The target is a bacterial phage gp6-like head-tail connector protein.

Target sequence: MAITLDEMKKYLRVDFTDDDALIEKLMSEAKNRCLDILRIEADKKATLDTSSISNFDMALMYCVAYTYEHREDCDYKSLNLTLRALLYADREARF

Starting nanobody binder, numbered sequentially along the chain: QVQLQESGGGLVQAGGSLRLSCAASGNTSSIDLMGWYRQAPGKEREFVAAISRRGLILYADSVKGRFTISRDNAKNTVYLQMNSLKPEDTAVYYCASLNNGYWGQGTQVTVSS

Predicted complex (target, then binder):
């Protein structure tokens, strides 16, 4: 299931519209980042049903919140490690 | 380098409550997302809850409404208030700093029926 812009804004505690385009871009980038961490092939990303992936929505929400708050000082190594821990919580994802 | 120390585990009857603590020490300025995982005998480790430095909170569906995570940034300590405990909550609970991969040694929680 896809998180909507309005749901993401509630999570971010944003009640204005000036950043709507930015937040939509960050949501798209977060989805791709999470799918890349899960090693989903590029030709399958558009049709994949993420509702069966444990913790996917949580990882996406964290990713958007982190990048929204850290636009000037984003630590992508730390972010990716966090997303991996969330996305592989009930698996042997120790790569 | 970050060290994590869990406390507050123990034996409790179903329906009871426990409060876990995780104190962080060392290079604590590098910590952002801290939380809890748990592992029951014969099962894979699973995510429970996490909280970021700025208060972003995540819960696994299995614990929503029963567990509350909180954080005292001045003490570098994260808390997990566990209410309405069930036998299936029995596990070793591990504190983690997710953004840099540090883990505590774990604390046993046992819920008797």
């Amino acid at each position: 299931m896809a998180i909507t812009l309005d749901e993401m804004k509630k999570y971010l505690r944003v009640d204005f519209t000036d950043d709507d385009a930015l937040i939509e871009k960050l949501m798209s980038e977060a989805k791709n980042r999470c799918l890349d961490i899960l090693r989903i092939e590029a030709d399958k990303k558009a049709t994949l049903d993420t509702s069966s992936i444990s913790n996917f929505d949580m990882a996406l929400m964290y990713c958007v919140a982190y990048t929204y708050e850290h636009r000037e000082d984003c630590d992508y190594k730390s972010l990716n490690l966090t997303l991996r821990a969330l996305l592989y919580a009930d698996r042997e994802a120790r790569f | 380098q970050v060290q994590l120390q869990e406390s507050g585990g123990g034996l409790v009857q179903a329906g009871g409550s426990l409060r876990l603590s995780c104190a962080a020490s060392g290079n604590t300025s590098s910590i952002d997302l801290m939380g809890w995982y748990r592992q029951a005998p014969g099962k894979e480790r699973e995510f429970v809850a996490a909280i970021s430095r700025r208060g972003l909170i995540l819960y696994a569906d299995s614990v929503k409404g029963r567990f509350t995570i909180s954080r005292d940034n001045a003490k570098n300590t994260v808390y997990l208030q566990m209410n309405s405990l069930k036998p299936e909550d029995t596990a070793v609970y591990y504190c983690a700093s997710l953004n840099n991969g540090y883990w505590g040694q774990g604390t046993q929680v046992t819920v008797s029926s």

All structures and binding outcomes here are computed predictions, untested by experiment.

Is the binder with Leu98→Arg predicted to be stronger, weaker or unchanged? Weaker. In the starting design, Leu98 in CDR3 rests against the target's Thr82, Ala85 and Leu86. The arginine candidate has no reliable modelled placement, so its contacts are unknown, but a long, charged side chain probably suits this largely nonpolar stretch of helix poorly.

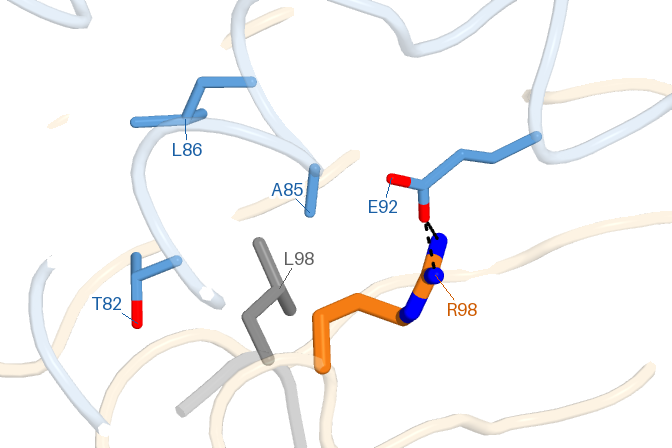
Leu98→Arg is shown with the old side chain in gray, the new one in orange, and target residues Thr82, Ala85, Leu86 and Glu92 in blue. The close-ups each come from a single predicted structure, whose polar contacts are dashed; the text counts only contacts that most of the models share.

What does Leu33→Arg/Leu58→Trp do to predicted affinity? It reduces it sharply. The binder's Leu33 in CDR1 lies against target Tyr62 and Thr82, and its Leu58 in CDR2 against target Met58 and Leu86. With both replaced, the binder cannot be placed with confidence. A buried charge or an oversized ring could be responsible, and the pair does not tell us which.

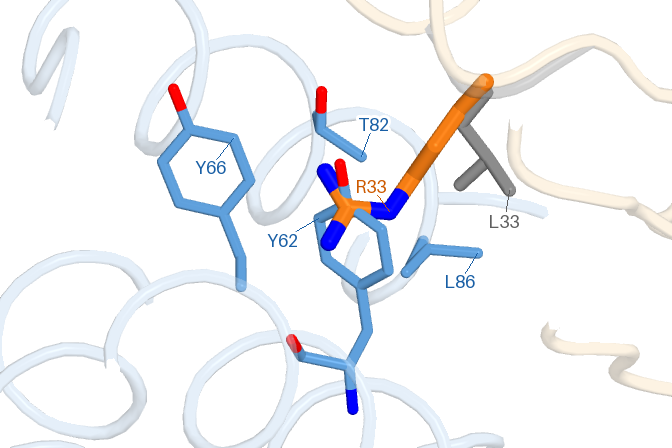
Leu33→Arg is laid onto the earlier design's pose, beside target Tyr62, Tyr66, Thr82 and Leu86.

Does Asp32→Glu help or harm modelled binding? It harms it. Asp32 in the binder's CDR1 forms a hydrogen bond with target Tyr62. Glutamate keeps the charge but reaches one carbon farther, which may spoil the geometry of that bond. The candidate's position on the target is too uncertain to check this.

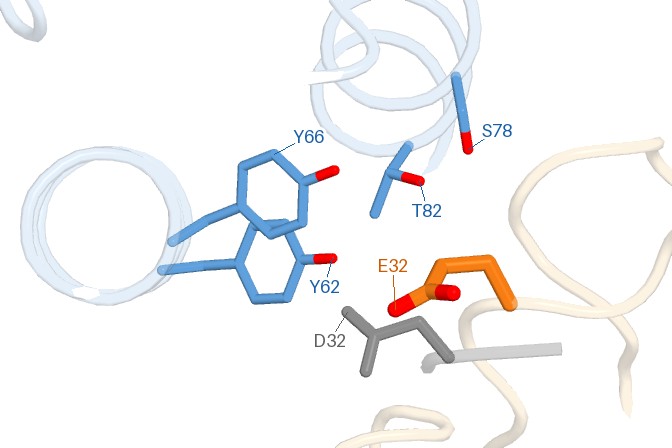
Asp32→Glu appears with target Tyr62, Tyr66, Ser78 and Thr82.

What is the net effect of Tyr59→Arg/Asn99→Ser on the starting design? A net gain in predicted binding. Binder position 59, in CDR2, only grazes target Met58 as either tyrosine or arginine. In CDR3, Asn99 hydrogen-bonds to target Ser78 through its side chain, and to Ser78 and Thr82 through its backbone; the smaller serine keeps just the backbone bond to Thr82. These contacts do not explain the gain, and neither substitution can be credited alone. Both carry forward in the best design so far.

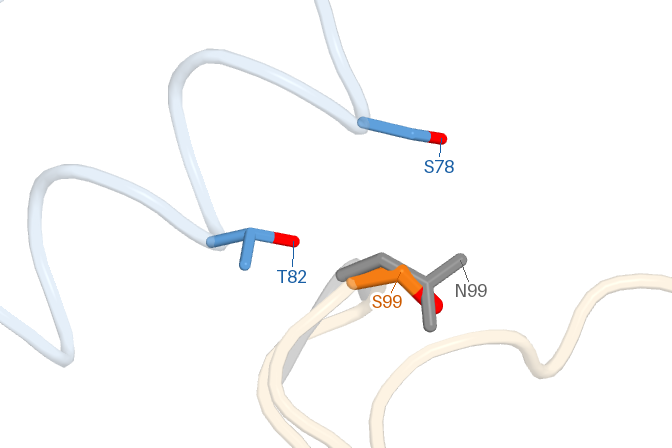
Asn99→Ser is drawn beside target Ser78 and Thr82.

Does Leu58→Met build on the best design so far, or undermine it? It undermines predicted binding severely. The binder's new methionine keeps leucine's contacts with target Met58 and Leu86 and adds Tyr62, while binder Leu33 now reaches target Leu86. The added contacts do not account for the loss. One possibility is that flexible methionine fills this site less snugly than branched leucine.

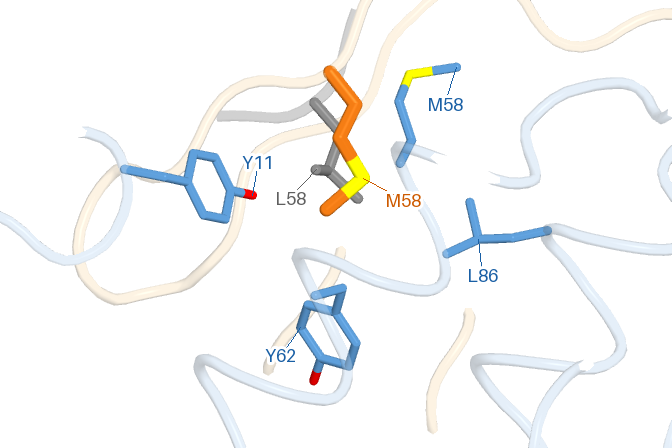
The binder's Leu58→Met is shown among target Tyr11, Met58, Tyr62 and Leu86.

Is the Ser99→Asp candidate expected to be a weaker or stronger partner for the target? Apparently neither. Aspartate retains the backbone hydrogen bond to target Thr82 and leans against target Ser78. Elsewhere, binder Arg45 gains a hydrogen bond to the backbone of target Arg91, and target Tyr62 gains contact with binder Leu58 but loses its bond to binder Asp32. These changes may offset one another. Ser99 stays.

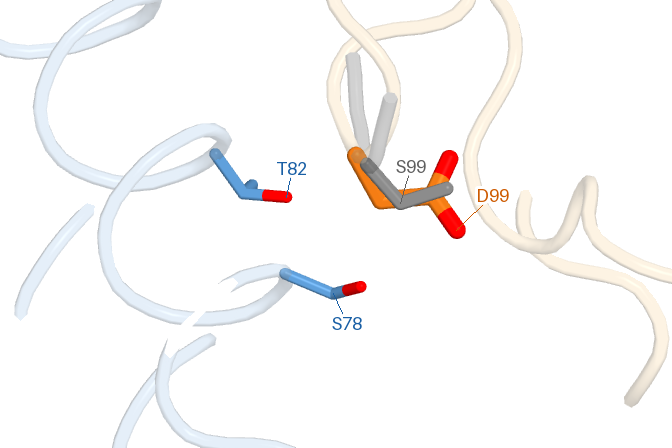
Ser99→Asp sits next to target Ser78 and Thr82.

Where does Asp32→Leu/Ser99→Arg fall in the predictions: stronger, weaker or no change? Much weaker. Leucine cannot make the side-chain hydrogen bond that binder Asp32 offers target Tyr62, and arginine brings bulk and charge to the spot where the binder's backbone meets target Thr82. Either could be costly, but no dependable arrangement of the complex emerges to show how.

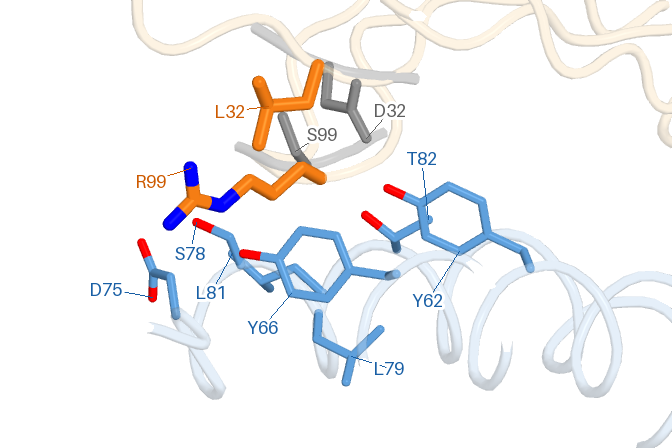
Asp32→Leu/Ser99→Arg is overlaid on the earlier design's pose, near target Tyr62, Tyr66, Asp75, Ser78 and Thr82.

How does computed affinity respond to Leu33→Phe/Leu58→Phe? It drops steeply. Binder Phe33 keeps target Tyr62 but trades Thr82 for Leu86, while binder Phe58 keeps target Met58 and loses Leu86. The whole binder shifts, separating its Leu56 from target Ala65 and its Leu98 from target Leu86. Both substitutions preserve hydrophobic character, so the likely difficulty is the size or shape of one or both rings.

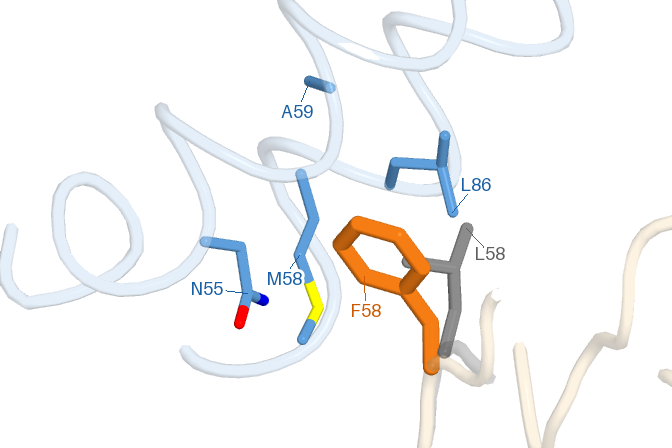
Leu58→Phe is shown with the old binder laid onto the new pose, beside target Asn55, Met58, Ala59 and Leu86.

Is Leu98→Ala a help or a harm to predicted binding? A harm. Binder Leu98 spans target Thr82, Ala85 and Leu86, and in the best design so far it also makes a backbone-to-backbone hydrogen bond with Thr82. Alanine retains only a packing contact with Thr82, although binder Ser99 now touches target Ser78. A methyl group seems too short to cover the nonpolar patch.

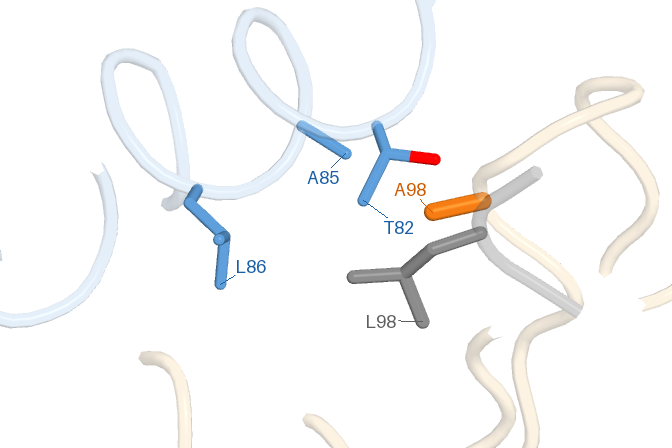
Leu98→Ala faces target Thr82, Ala85 and Leu86.

On balance, what comes of Arg59→Phe/Leu98→Asn? A large loss in expected binding. Binder Arg59 merely brushes target Met58, whereas binder Leu98 covers target Thr82, Ala85 and Leu86. The candidate yields no trustworthy pose. Polar asparagine is plausibly a poor replacement for that leucine, in line with the earlier substitutions there, but the phenylalanine may contribute too.

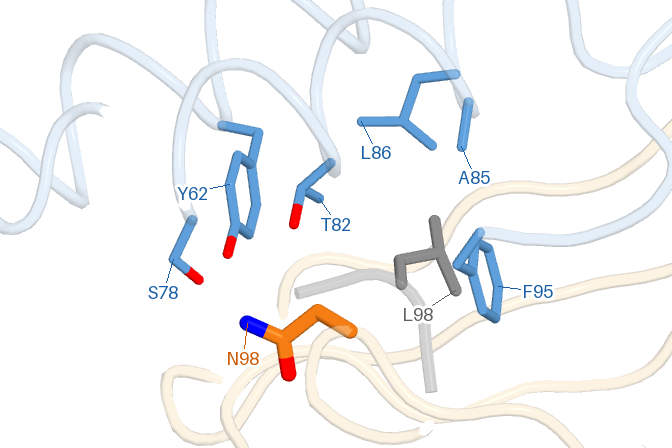
Leu98→Asn appears with target Tyr62, Ser78, Thr82, Ala85, Leu86 and Phe95.

Does Ile57→Pro undermine what the best design so far does well? No, it builds on it, improving predicted binding. This CDR2 position keeps its backbone hydrogen bond to target Tyr11, while its neighbours change partners. Binder Arg54 gives up its packing and salt bridge with target Glu69 and hydrogen-bonds to the backbone of target Leu12. The backbone of binder Gly55 gains a bond to target Arg13. Binder Leu56 leaves target Ala65, and binder Asp32 settles against target Tyr62. Proline restricts the backbone, so it may hold the loop in a shape suited to these bonds. Pro57 carries forward.

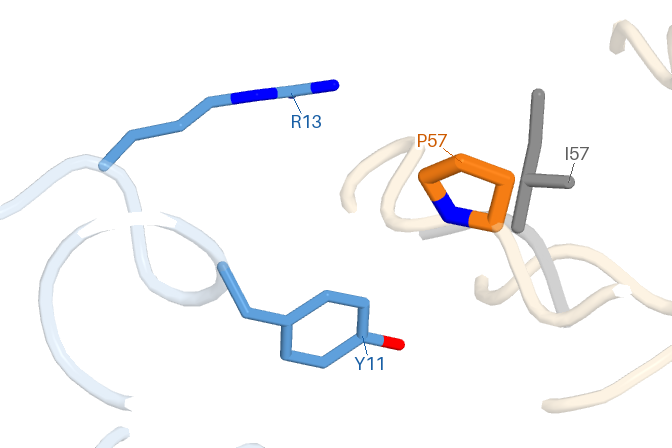
Ile57→Pro is drawn with target Tyr11 and Arg13.

Does Ser52→Gly/Leu56→Phe make a weaker or stronger partner in the predictions? Far weaker, it appears. In CDR2, Ser52 has only a marginal contact with target Tyr62, and glycine has no consistent contact at all. Binder Phe56 keeps leucine's contacts with target Tyr11 and Arg13 and adds Leu12 and Ala65. Binder Arg54, however, leaves the backbone of target Leu12 and returns to its salt bridge with Glu69. Glycine's flexibility or the ring's bulk may disturb the loop.

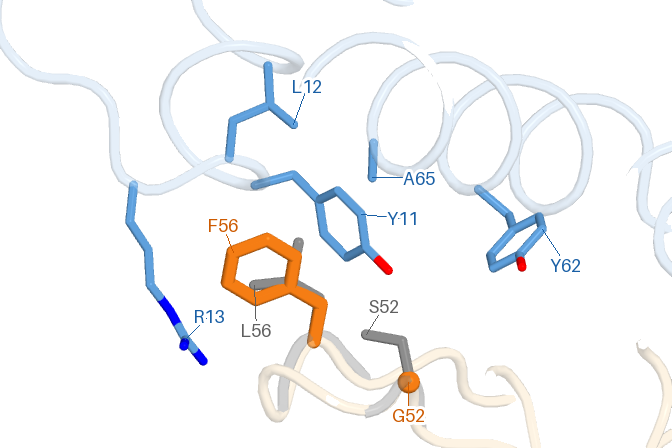
Ser52→Gly/Leu56→Phe is shown beside target Tyr11, Leu12, Arg13, Tyr62 and Ala65.

Should Ser52→Gln/Leu56→Tyr be classed as stronger, weaker or unchanged in modelled binding? Weaker, by a wide margin. Binder Gln52 lies more fully against target Tyr62. Binder Tyr56 loses target Arg13 but contacts Tyr11, Leu12, Ala65 and Glu69, hydrogen-bonding to Glu69 and the Leu12 backbone. Binder Arg54 regains its salt bridge with target Glu69, and binder Leu33 reaches target Leu86. In the framework, Glu44 parts from the like-charged target Asp90, and Arg45 loses its bond to the backbone of target Ala89. Extra bulk in CDR2 may unsettle the framework's fit, though the contacts give no clear explanation.

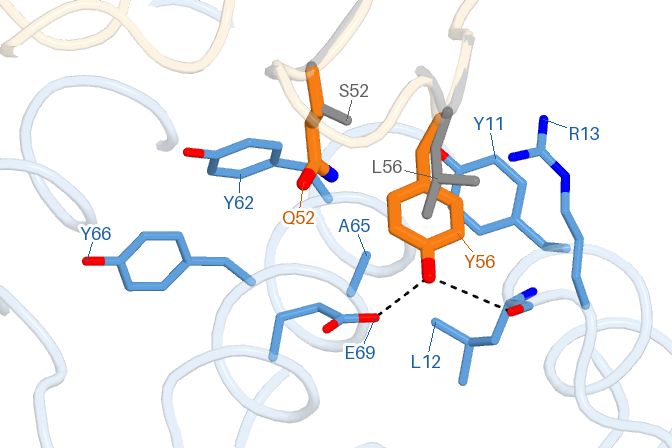
Ser52→Gln/Leu56→Tyr lies among target Tyr11, Leu12, Arg13, Tyr62, Ala65 and Glu69.

What happens to expected affinity with Leu33→Gln? It falls greatly. Binder Leu33 nestles against target Tyr62 and Thr82, and with glutamine the predicted complex becomes too uncertain to read. An amide placed against an aromatic ring and a threonine may give up its bonds to water without enough in return.

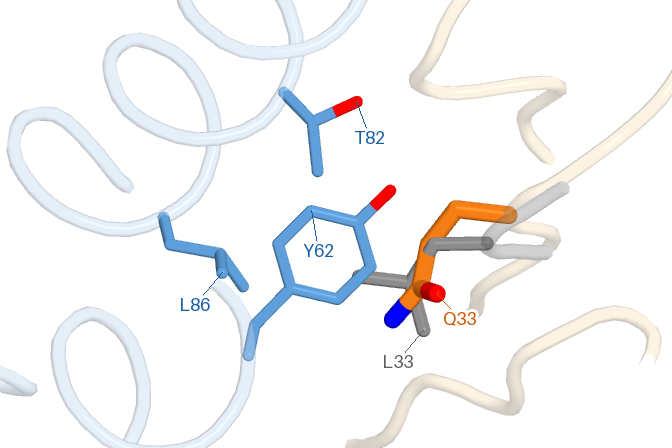
Leu33→Gln is pictured with target Tyr62, Thr82 and Leu86.

Does Leu33→Ser help or hurt computed binding? It hurts it badly. Serine still touches target Tyr62 and hydrogen-bonds to Thr82. Binder Arg45 gains a salt bridge with target Glu92, and binder Arg54 meets target Glu69. Yet packing is lost between binder Asp32 and target Tyr62 and between binder Leu98 and target Leu86, as is the backbone bond from binder Pro57 to target Tyr11. New polar contacts apparently cannot replace the nonpolar bulk of leucine.

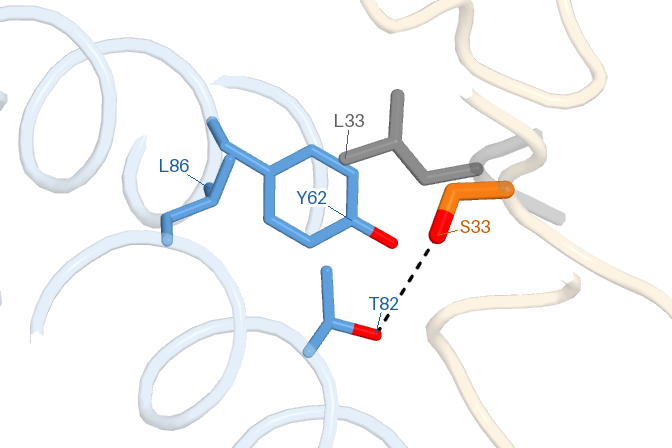
Leu33→Ser is set against target Tyr62, Thr82 and Leu86.

What is the net result when the best design so far takes on Leu98→Val? A net loss in predicted binding. Valine keeps target Thr82 but misses Ala85 and Leu86, although binder Leu33 picks up contact with the latter. Valine is hydrophobic but shorter than leucine, so, as with alanine, reach seems to matter.

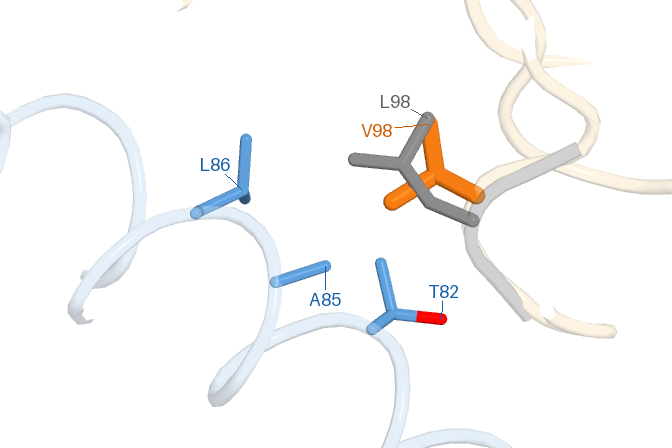
Leu98→Val is shown opposite target Thr82, Ala85 and Leu86.

Does Arg54→Phe add to the best design so far, or take away from it? It takes away a great deal of predicted binding. Arg54 in CDR2 hydrogen-bonds to the backbone of target Leu12. Phenylalanine's side chain cannot do so and instead lies against target Glu69 and His70, while binder Leu33 gains contact with target Leu86. The new packing probably fails to replace the polar link to the target's backbone.

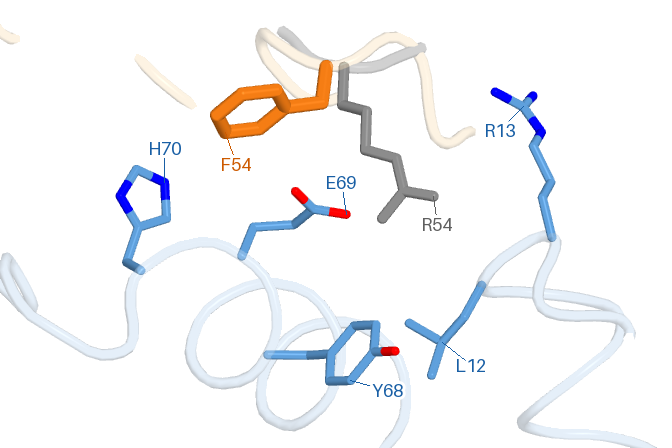
Arg54→Phe appears with target Leu12, Arg13, Tyr68, Glu69 and His70.

The best design overall carries Ile57→Pro/Tyr59→Arg/Asn99→Ser. It is predicted to bind far better than the starting design, and its interface is modelled with confidence.

Final sequence: QVQLQESGGGLVQAGGSLRLSCAASGNTSSIDLMGWYRQAPGKEREFVAAISRRGLPLRADSVKGRFTISRDNAKNTVYLQMNSLKPEDTAVYYCASLSNGYWGQGTQVTVSS

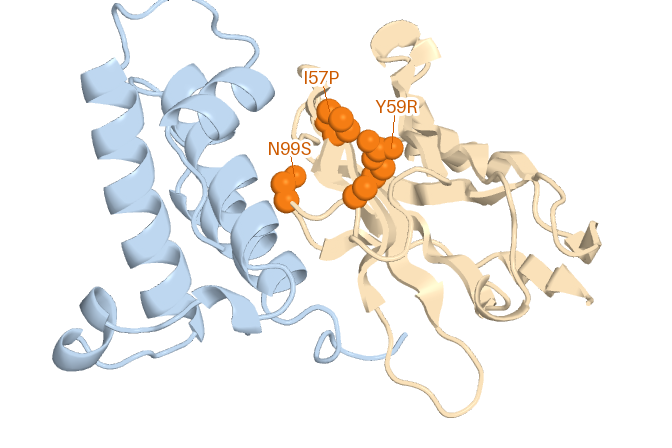
The whole final complex shows the target in pale blue and the binder in pale orange, with side chains that differ from the start as orange spheres.

Against this target, the predictions favor leucine at binder positions 33, 58 and 98. Leu33 meets target Tyr62 and Thr82; Leu58 meets target Tyr11, Met58 and Met61; and Leu98 covers target Thr82, Ala85 and Leu86. Every candidate that replaces one of them fares worse, even with another hydrophobic residue. Beside them, binder Asp32 supplies a short hydrogen-bonding side chain for target Tyr62, and binder position 99 bonds to target Thr82 through its backbone, with serine and aspartate serving about equally.

In CDR2, the predictions favor Pro57 and Arg54, in a loop that hydrogen-bonds along target Tyr11, Leu12 and Arg13, with the binder's Ser52 and Leu56 retained. Binder Arg59 is supported only in company with Ser99. The framework's Tyr37, Glu44, Arg45, Phe47, Tyr94 and Trp103 extend the interface, mostly over the target's C-terminal stretch from Ala85 to Phe95, though no candidate tests them.

The predictions argue against making the three central leucines polar, charged, shorter or aromatic, and against aromatic residues at binder position 54 or, in the pairs tried, position 56. Several candidates add contacts and still lose predicted binding, so side-chain fit and loop shape appear to be better guides than added contact alone.